Editing a minibinder against an L,D-TPase domain protein

The target is an L,D-TPase catalytic domain-containing protein from Chloroflexota.

Target sequence: MEFVEDVPANDPLPLPPASAPKPSVAQSGSDTRWIDVDLTNQRVYAYEGETVVNSFIVSTGTWLTPTVTGEYKIYVKYRSAKMSGPGYYLPNVPYIMYFYKGYGLHGTYWHNNFGTPMSHGCVNLTIDDAAWLYNWASVGTLVNVHY

Starting binder: ERHMTPAEFEAFEEEFDDMAEEFMELQEDGDEEAMERFARRNGAKDGSEESFYEMMERYQDRYDEEYDRLMQ

Predicted structure:
């Protein structure tokens, strides 16, 4: 058995303010469901109004292919579909929730390095976590992506 | 009550894919008139963004229901 080598450190992105901004009042009704994607901490939070009802450790885009920041809405979901683009082809990706162009949250069967930015821009969840989020969220659910 | 055969679901899924892809392109282009025509052509109540999401949710609900019946 070869010795275990050093774990490479990622160059940190500039940290956002300690408190992440919440979505506008129009989206933050007392029980309105929305999704918060914290790129800095590699976490996704499921909210009802101002209450976190679940949270997940995720892997988002690398510094070369970052996940876009902003406020979006889920416009389509797939229980299983292919995802492809320059340099990748992934069949049968489970529990896809697209929110902007080809950016989405989804289950991930090809790696287990959650907590580390690894994707081409999508938000990678475990399959079980993606399933929960898929069944909880609806088309039109706000997705707030921030540092 | 009535659910799709596998062949009917495959055809529905192709239509579903086409709608999602066109939405993505129209949203990027910002052409409000084209978005309105697209939404009305696909059964939206009016041309508003809110009506489009309501329409897409109806299609999404049908997709999920039939997927669960066919792929369980």

All structures here are model-generated, and their binding effects are predicted rather than measured.

The first variant pairs the binder edits D64Y and D68E in helix 3. Asp64 hydrogen-bonds to and rests against target Tyr134, while Asp68 forms a salt bridge with target Arg79. The predicted binding call is a large loss. The variant cannot be placed reliably on the target, so neither edit can be singled out, and the starting design remains the parent.

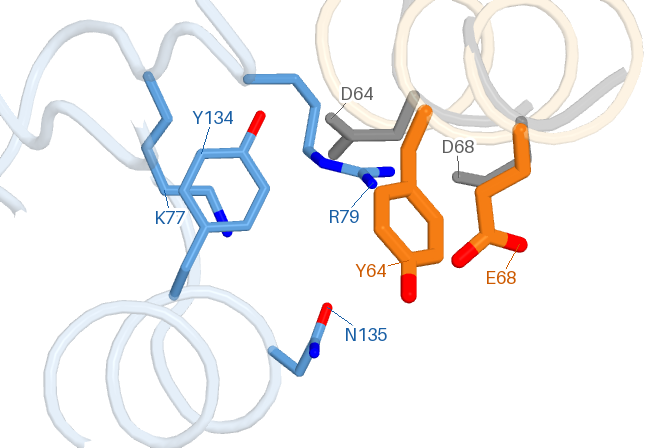
D64Y and D68E overlaid on the parent's pose, with old side chains gray, new ones orange, and target Lys77, Arg79, Tyr134 and Asn135 blue. Here and below, any dashes link polar atoms that lie close in one sampled model; the text follows the consensus of the predictions, so the two can differ.

D17H replaces a helix 1 aspartate that lies against target Tyr78 and hydrogen-bonds to it. The variant's predicted affinity, compared with the parent's, is higher. His17 keeps the hydrogen bond, and binder Tyr53 picks up target Val139. An imidazole may suit the aromatic neighbor better than a carboxylate does. This variant becomes the parent.

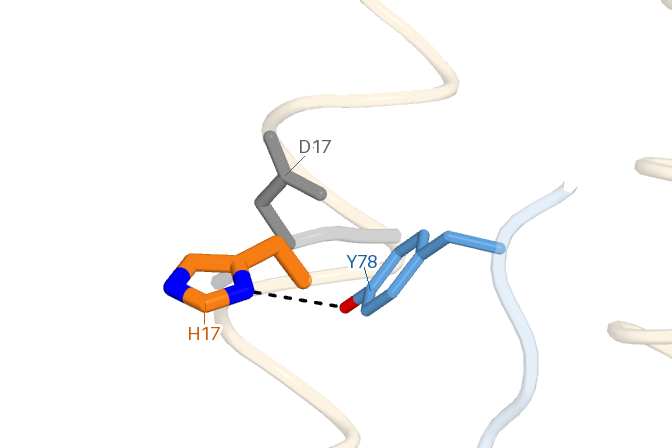
D17H beside target Tyr78.

F16L and E49P come together. Phe16 in helix 1 sits against target Val76 and Tyr78, while Glu49 in helix 3 only grazes target Lys73. As modeled, the pair appears to impair binding. Leu16 reaches only target Val76, Pro49 makes no lasting contact, and binder Glu57 gains target Ser138. Either the missing ring or a proline within a helix could be responsible, and both edits are dropped.

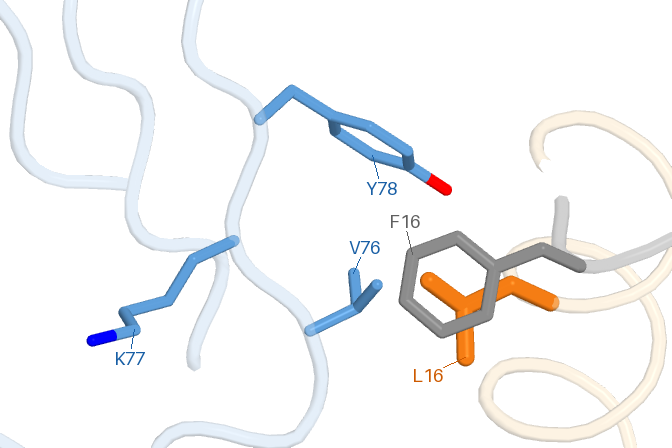
F16L with target Val76, Lys77 and Tyr78.

F23Y and M24I alter neighbors in helix 1. Both original residues touch target Tyr75, and Met24 also reaches target Tyr100 and Lys101. The computed call is a loss of binding, so the parent stands. Tyr23 has no steady partner, Ile24 retains only target Tyr75, and binder Asp64 stops packing against target Tyr134. Branched isoleucine may lack the reach of methionine.

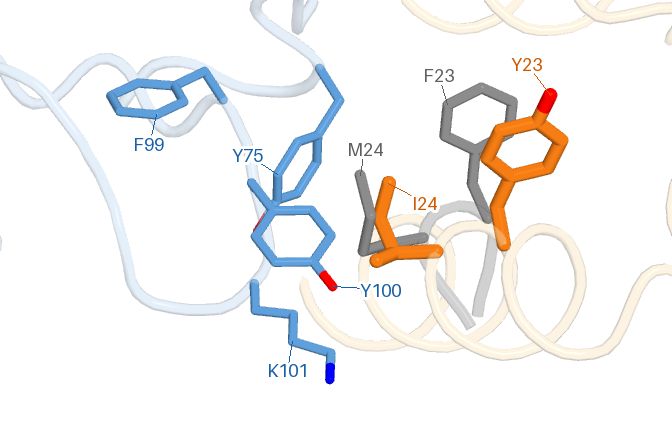
F23Y and M24I near target Tyr75, Phe99, Tyr100 and Lys101.

H17P is combined with Q60N. His17 hydrogen-bonds to target Tyr78, while Gln60 in helix 3 bonds to the backbone of target Lys77 and lies against that residue and target Val139. Modeled affinity is far lower than the parent's. No dependable bound arrangement emerges, and the pair is set aside. Proline could distort helix 1, though this variant cannot separate the edits.

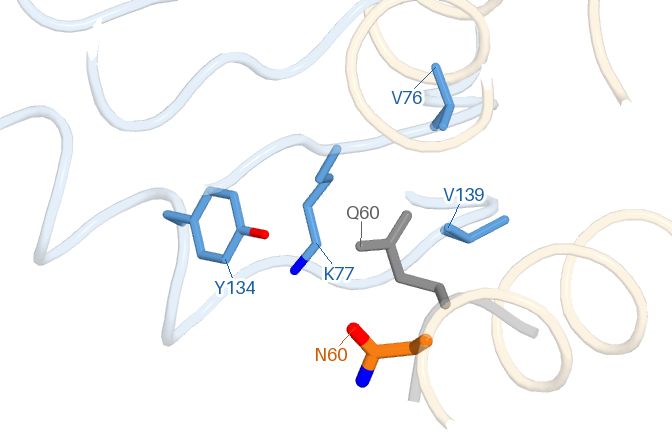
Q60N overlaid on the parent's pose, with target Val76, Lys77, Tyr134 and Val139.

E28L and Q60Y change the helix 1 glutamate that pairs with target Lys101 and the glutamine bonded to target Lys77. In the model they appear to weaken binding, and neither is kept. Leu28 trades the salt bridge for contact with target Tyr100, while Tyr60 preserves the glutamine's contacts. New contacts form elsewhere, including a salt bridge from binder Asp64 to target Arg79, but binder Phe16, Phe23 and Met24 lose target Tyr78, Tyr75 and Lys101, respectively. Helix 1 may be less well seated.

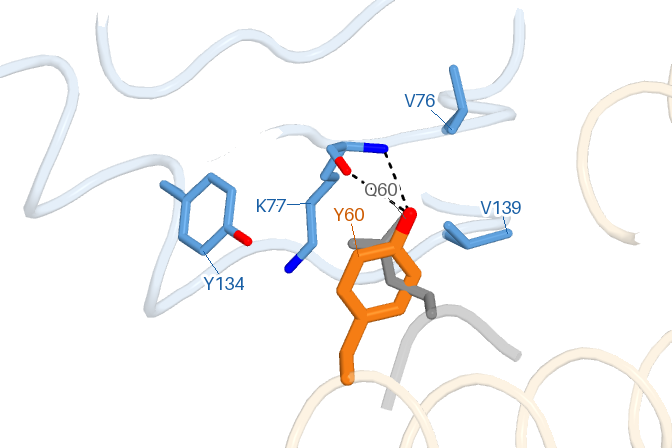
Q60Y among target Val76, Lys77, Tyr134 and Val139.

E15A trims a helix 1 glutamate that has no regular contact with the target. The predicted binding call is essentially no change. Alanine makes no steady contact either, as expected for a position outside the interface, and the parent keeps Glu15.

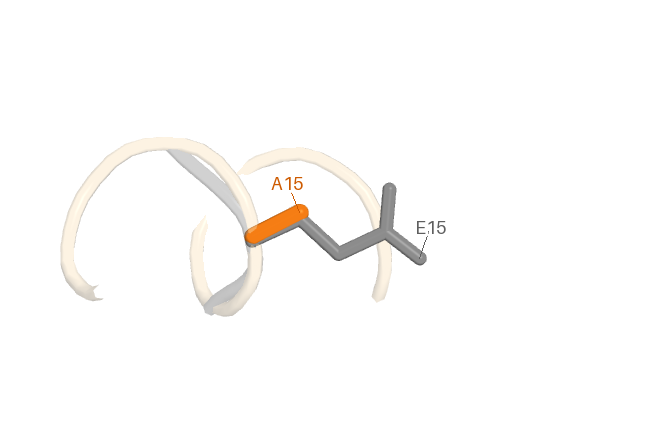
E15A, with no target residue close enough to draw.

N42Y and E57R involve Asn42 in helix 2, which has no steady target partner, and Glu57 in helix 3, which leans on target Val139. Compared with the parent's, the computed affinity is higher. Arg57 keeps that packing and adds a hydrogen bond to the backbone of target Val139, binder Glu28 gains one to target Tyr100, and Tyr42 stays unengaged. Arginine can donate to a backbone carbonyl where glutamate cannot, a plausible explanation, although the edit is not tested alone. Both edits enter the parent.

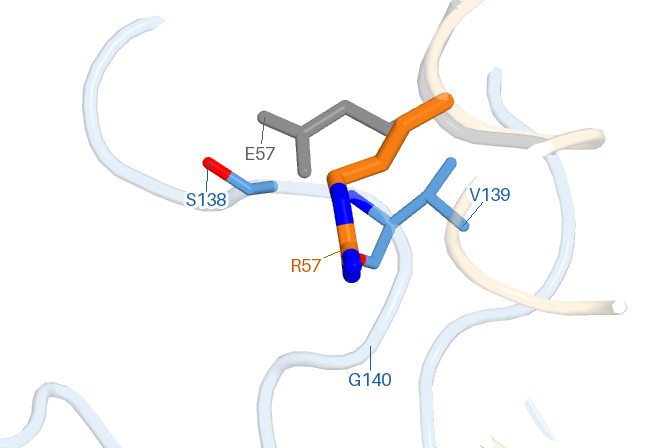
E57R beside target Ser138, Val139 and Gly140.

Y67E replaces a helix 3 tyrosine lying against target Arg79. The modeled edit appears to impair binding and is not retained. Glu67 finds no lasting partner despite its complementary charge. Binder Gln27 gains contacts with target Tyr75, Tyr100 and Lys101, but binder Met24, Tyr53 and Tyr63 each lose some packing. A ring seems more useful here than another acid.

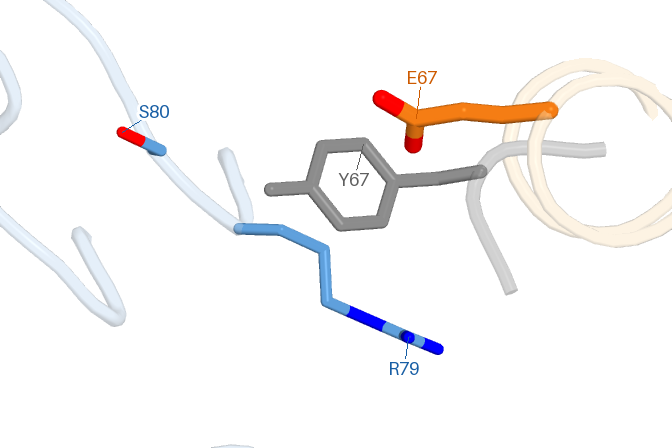
Y67E near target Arg79 and Ser80.

Y53V shrinks a helix 3 tyrosine that spans target Lys73, Tyr75, Val139 and Gly140. The computed binding call is a loss, and Tyr53 stays. Valine still meets target Val139 and Gly140 but is probably too short to cover the strand carrying the other two residues.

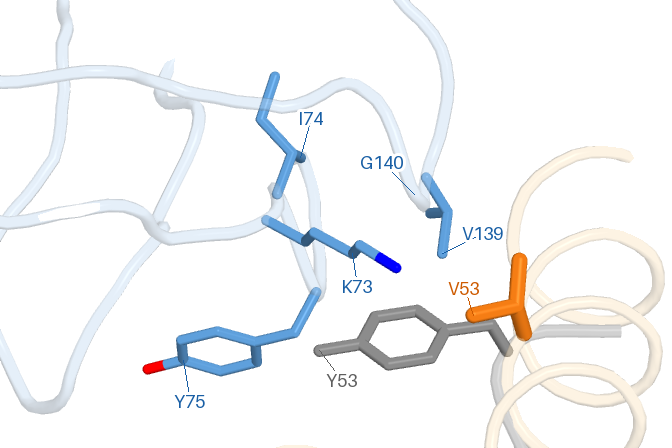
Y53V with target Lys73, Ile74, Tyr75, Val139 and Gly140.

F23Y, now alone, adds a hydroxyl to the ring touching target Tyr75. Predicted affinity is about the same, and the parent is unchanged. Tyr23 gives up that contact, binder Met24 loses target Lys101, and binder Glu28 loses its bond to target Tyr100, while binder Met56 gains target Val76. This tolerance points toward M24I as the costly half of the earlier pair, though the parent differed then.

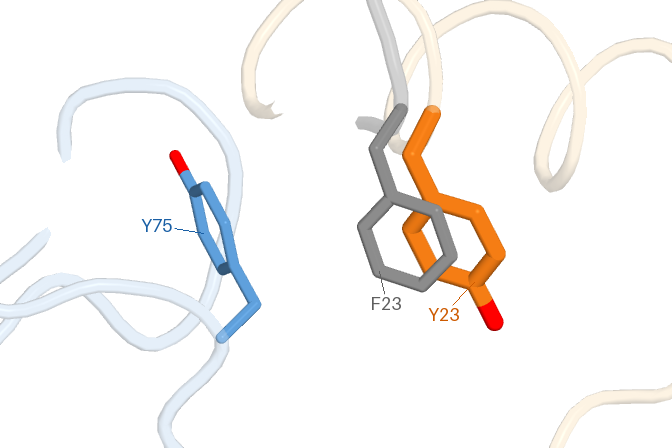
F23Y beside target Tyr75.

D29S and Q60N change a helix 1 aspartate with no steady target contact and the glutamine against target Lys77 and Val139. As modeled, they appear to leave binding largely unaffected, and they are not adopted. Ser29 stays free and binder Tyr53 loses target Val139. Asn60 keeps both the packing and the backbone hydrogen bond, so a shorter amide seems sufficient.

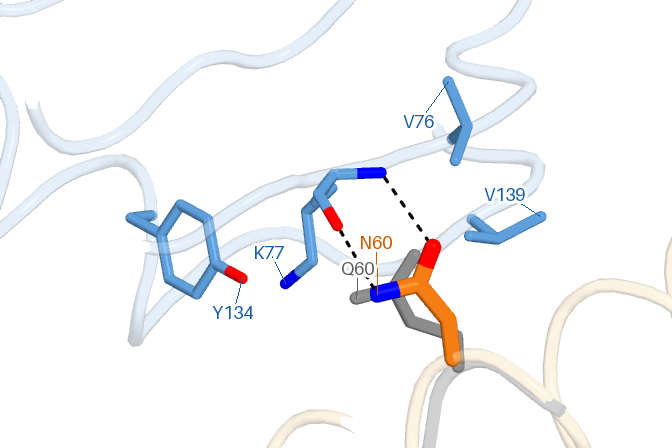
Q60N with target Val76, Lys77, Tyr134 and Val139.

D64Y, by itself, replaces the aspartate bonded to Tyr134 on a target helix. The predicted call is a large loss of binding, and the edit is rejected. Tyr64 instead lies against target Arg79 and bonds to its backbone, and contacts shift along both interface helices. The bulky ring probably cannot fit where aspartate does, which could also account for the first variant's result.

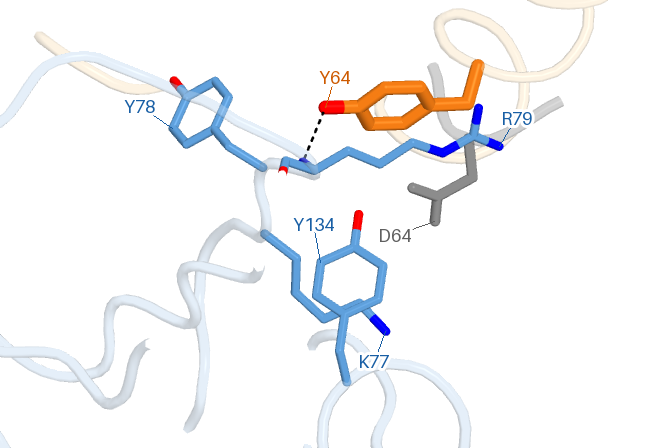
D64Y among target Lys77, Tyr78, Arg79 and Tyr134.

H17P, also alone, removes the histidine that in this parent rests on target Tyr78. The variant's computed affinity is far lower, and His17 stays. The model finds no reliable placement. Proline lacks the backbone NH that a helix uses for hydrogen bonding, so it likely disturbs helix 1 as well as removing the histidine's contact.

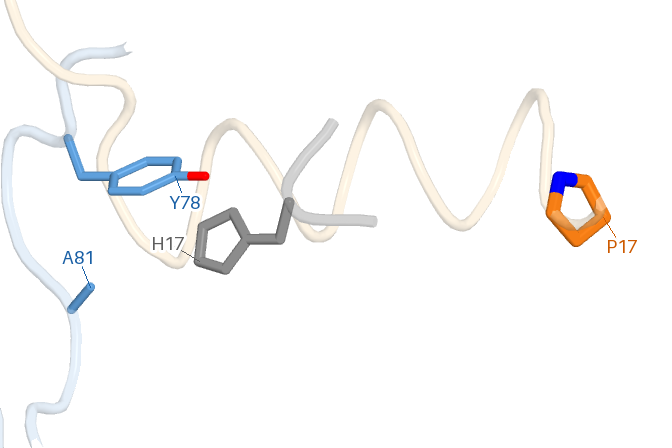
H17P overlaid on the parent's pose, near target Tyr78 and Ala81.

D64V puts a small nonpolar side chain in place of the aspartate that bonds to target Tyr134. In the model it appears to impair binding severely and is discarded. Val64 only brushes that tyrosine, and its side chain cannot hydrogen-bond. Since valine and tyrosine both fare badly here, the lost polar contact is a likelier common cause than bulk.

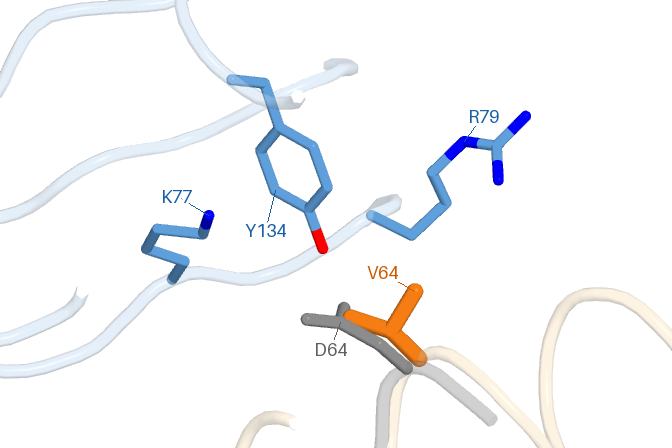
D64V near target Lys77, Arg79 and Tyr134.

E21D accompanies Q60N. Glu21 in helix 1 has no consistent target partner, and Gln60 holds target Lys77 and Val139. The computed binding call is little or no change, so the parent stands. Asp21 remains unengaged and Asn60 again reproduces the glutamine's contacts, although binder Met24 loses target Tyr100 and binder Tyr53 loses target Val139. This supports proline as the problem in the earlier H17P and Q60N pair.

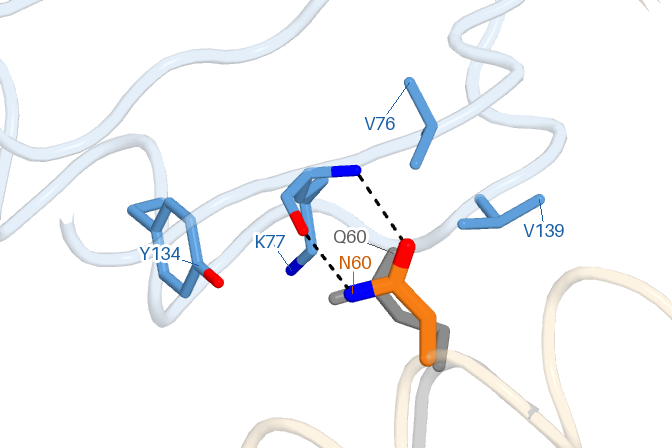
Q60N beside target Val76, Lys77, Tyr134 and Val139.

Y63F and D64E alter adjacent helix 3 residues. Tyr63 lies against target Tyr78 and Arg79 and bonds to the latter's backbone, while Asp64 engages target Tyr134. Predicted affinity is far below the parent's, and neither edit is kept. Phe63 retains only target Tyr78, and binder Glu28 loses its bond to target Tyr100. Glu64 keeps the aspartate's contacts and adds a salt bridge to target Arg79. The missing hydroxyl is a reasonable suspect, but the longer acid may also fit poorly.

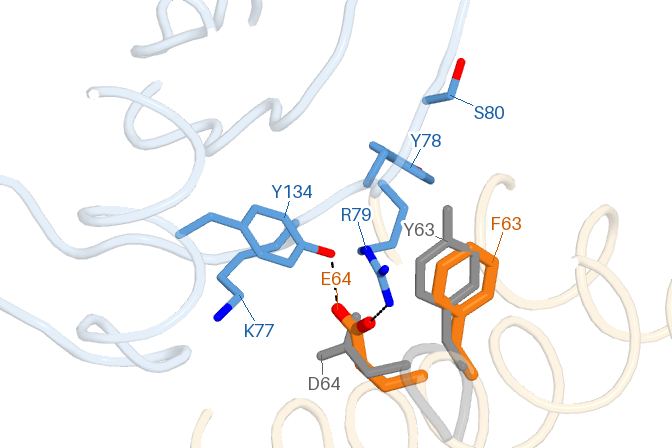
Y63F and D64E with target Lys77, Tyr78, Arg79, Ser80 and Tyr134.

The best design overall carries D17H, N42Y and E57R. Its interface is confidently modeled, and it is predicted to bind better than the starting binder.

Final binder: ERHMTPAEFEAFEEEFHDMAEEFMELQEDGDEEAMERFARRYGAKDGSEESFYEMMRRYQDRYDEEYDRLMQ

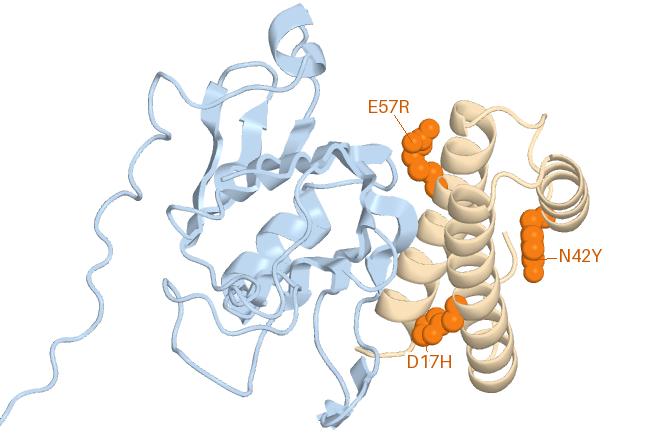
The whole final complex, with the target pale blue, the binder pale orange, and side chains that differ from the start as orange spheres.

The predictions favor a binder that lays two helices across the target's Lys73 to Arg79 stretch and its neighbors. On helix 1 they favor aromatic Phe16 and His17 against target Tyr78, and long, flexible Met24 with acidic Glu28 near target Tyr100 and Lys101, although only position 17 among these is edited alone. Position 23 accepts phenylalanine or tyrosine.

On helix 3 they favor tyrosine at 53 to reach target Lys73 and Tyr75, aspartate at 64 to bond with target Tyr134, and tyrosine at 67 against target Arg79. Side chains that hydrogen-bond to the target backbone also look useful, on evidence from paired edits: Arg57, glutamine or asparagine at 60, and Tyr63. The changes to avoid are proline at 17, shrinking or acidifying the contacting rings, and nonpolar or aromatic replacements for Asp64. Edits outside the interface at 15, 21 and 29 show no predicted benefit.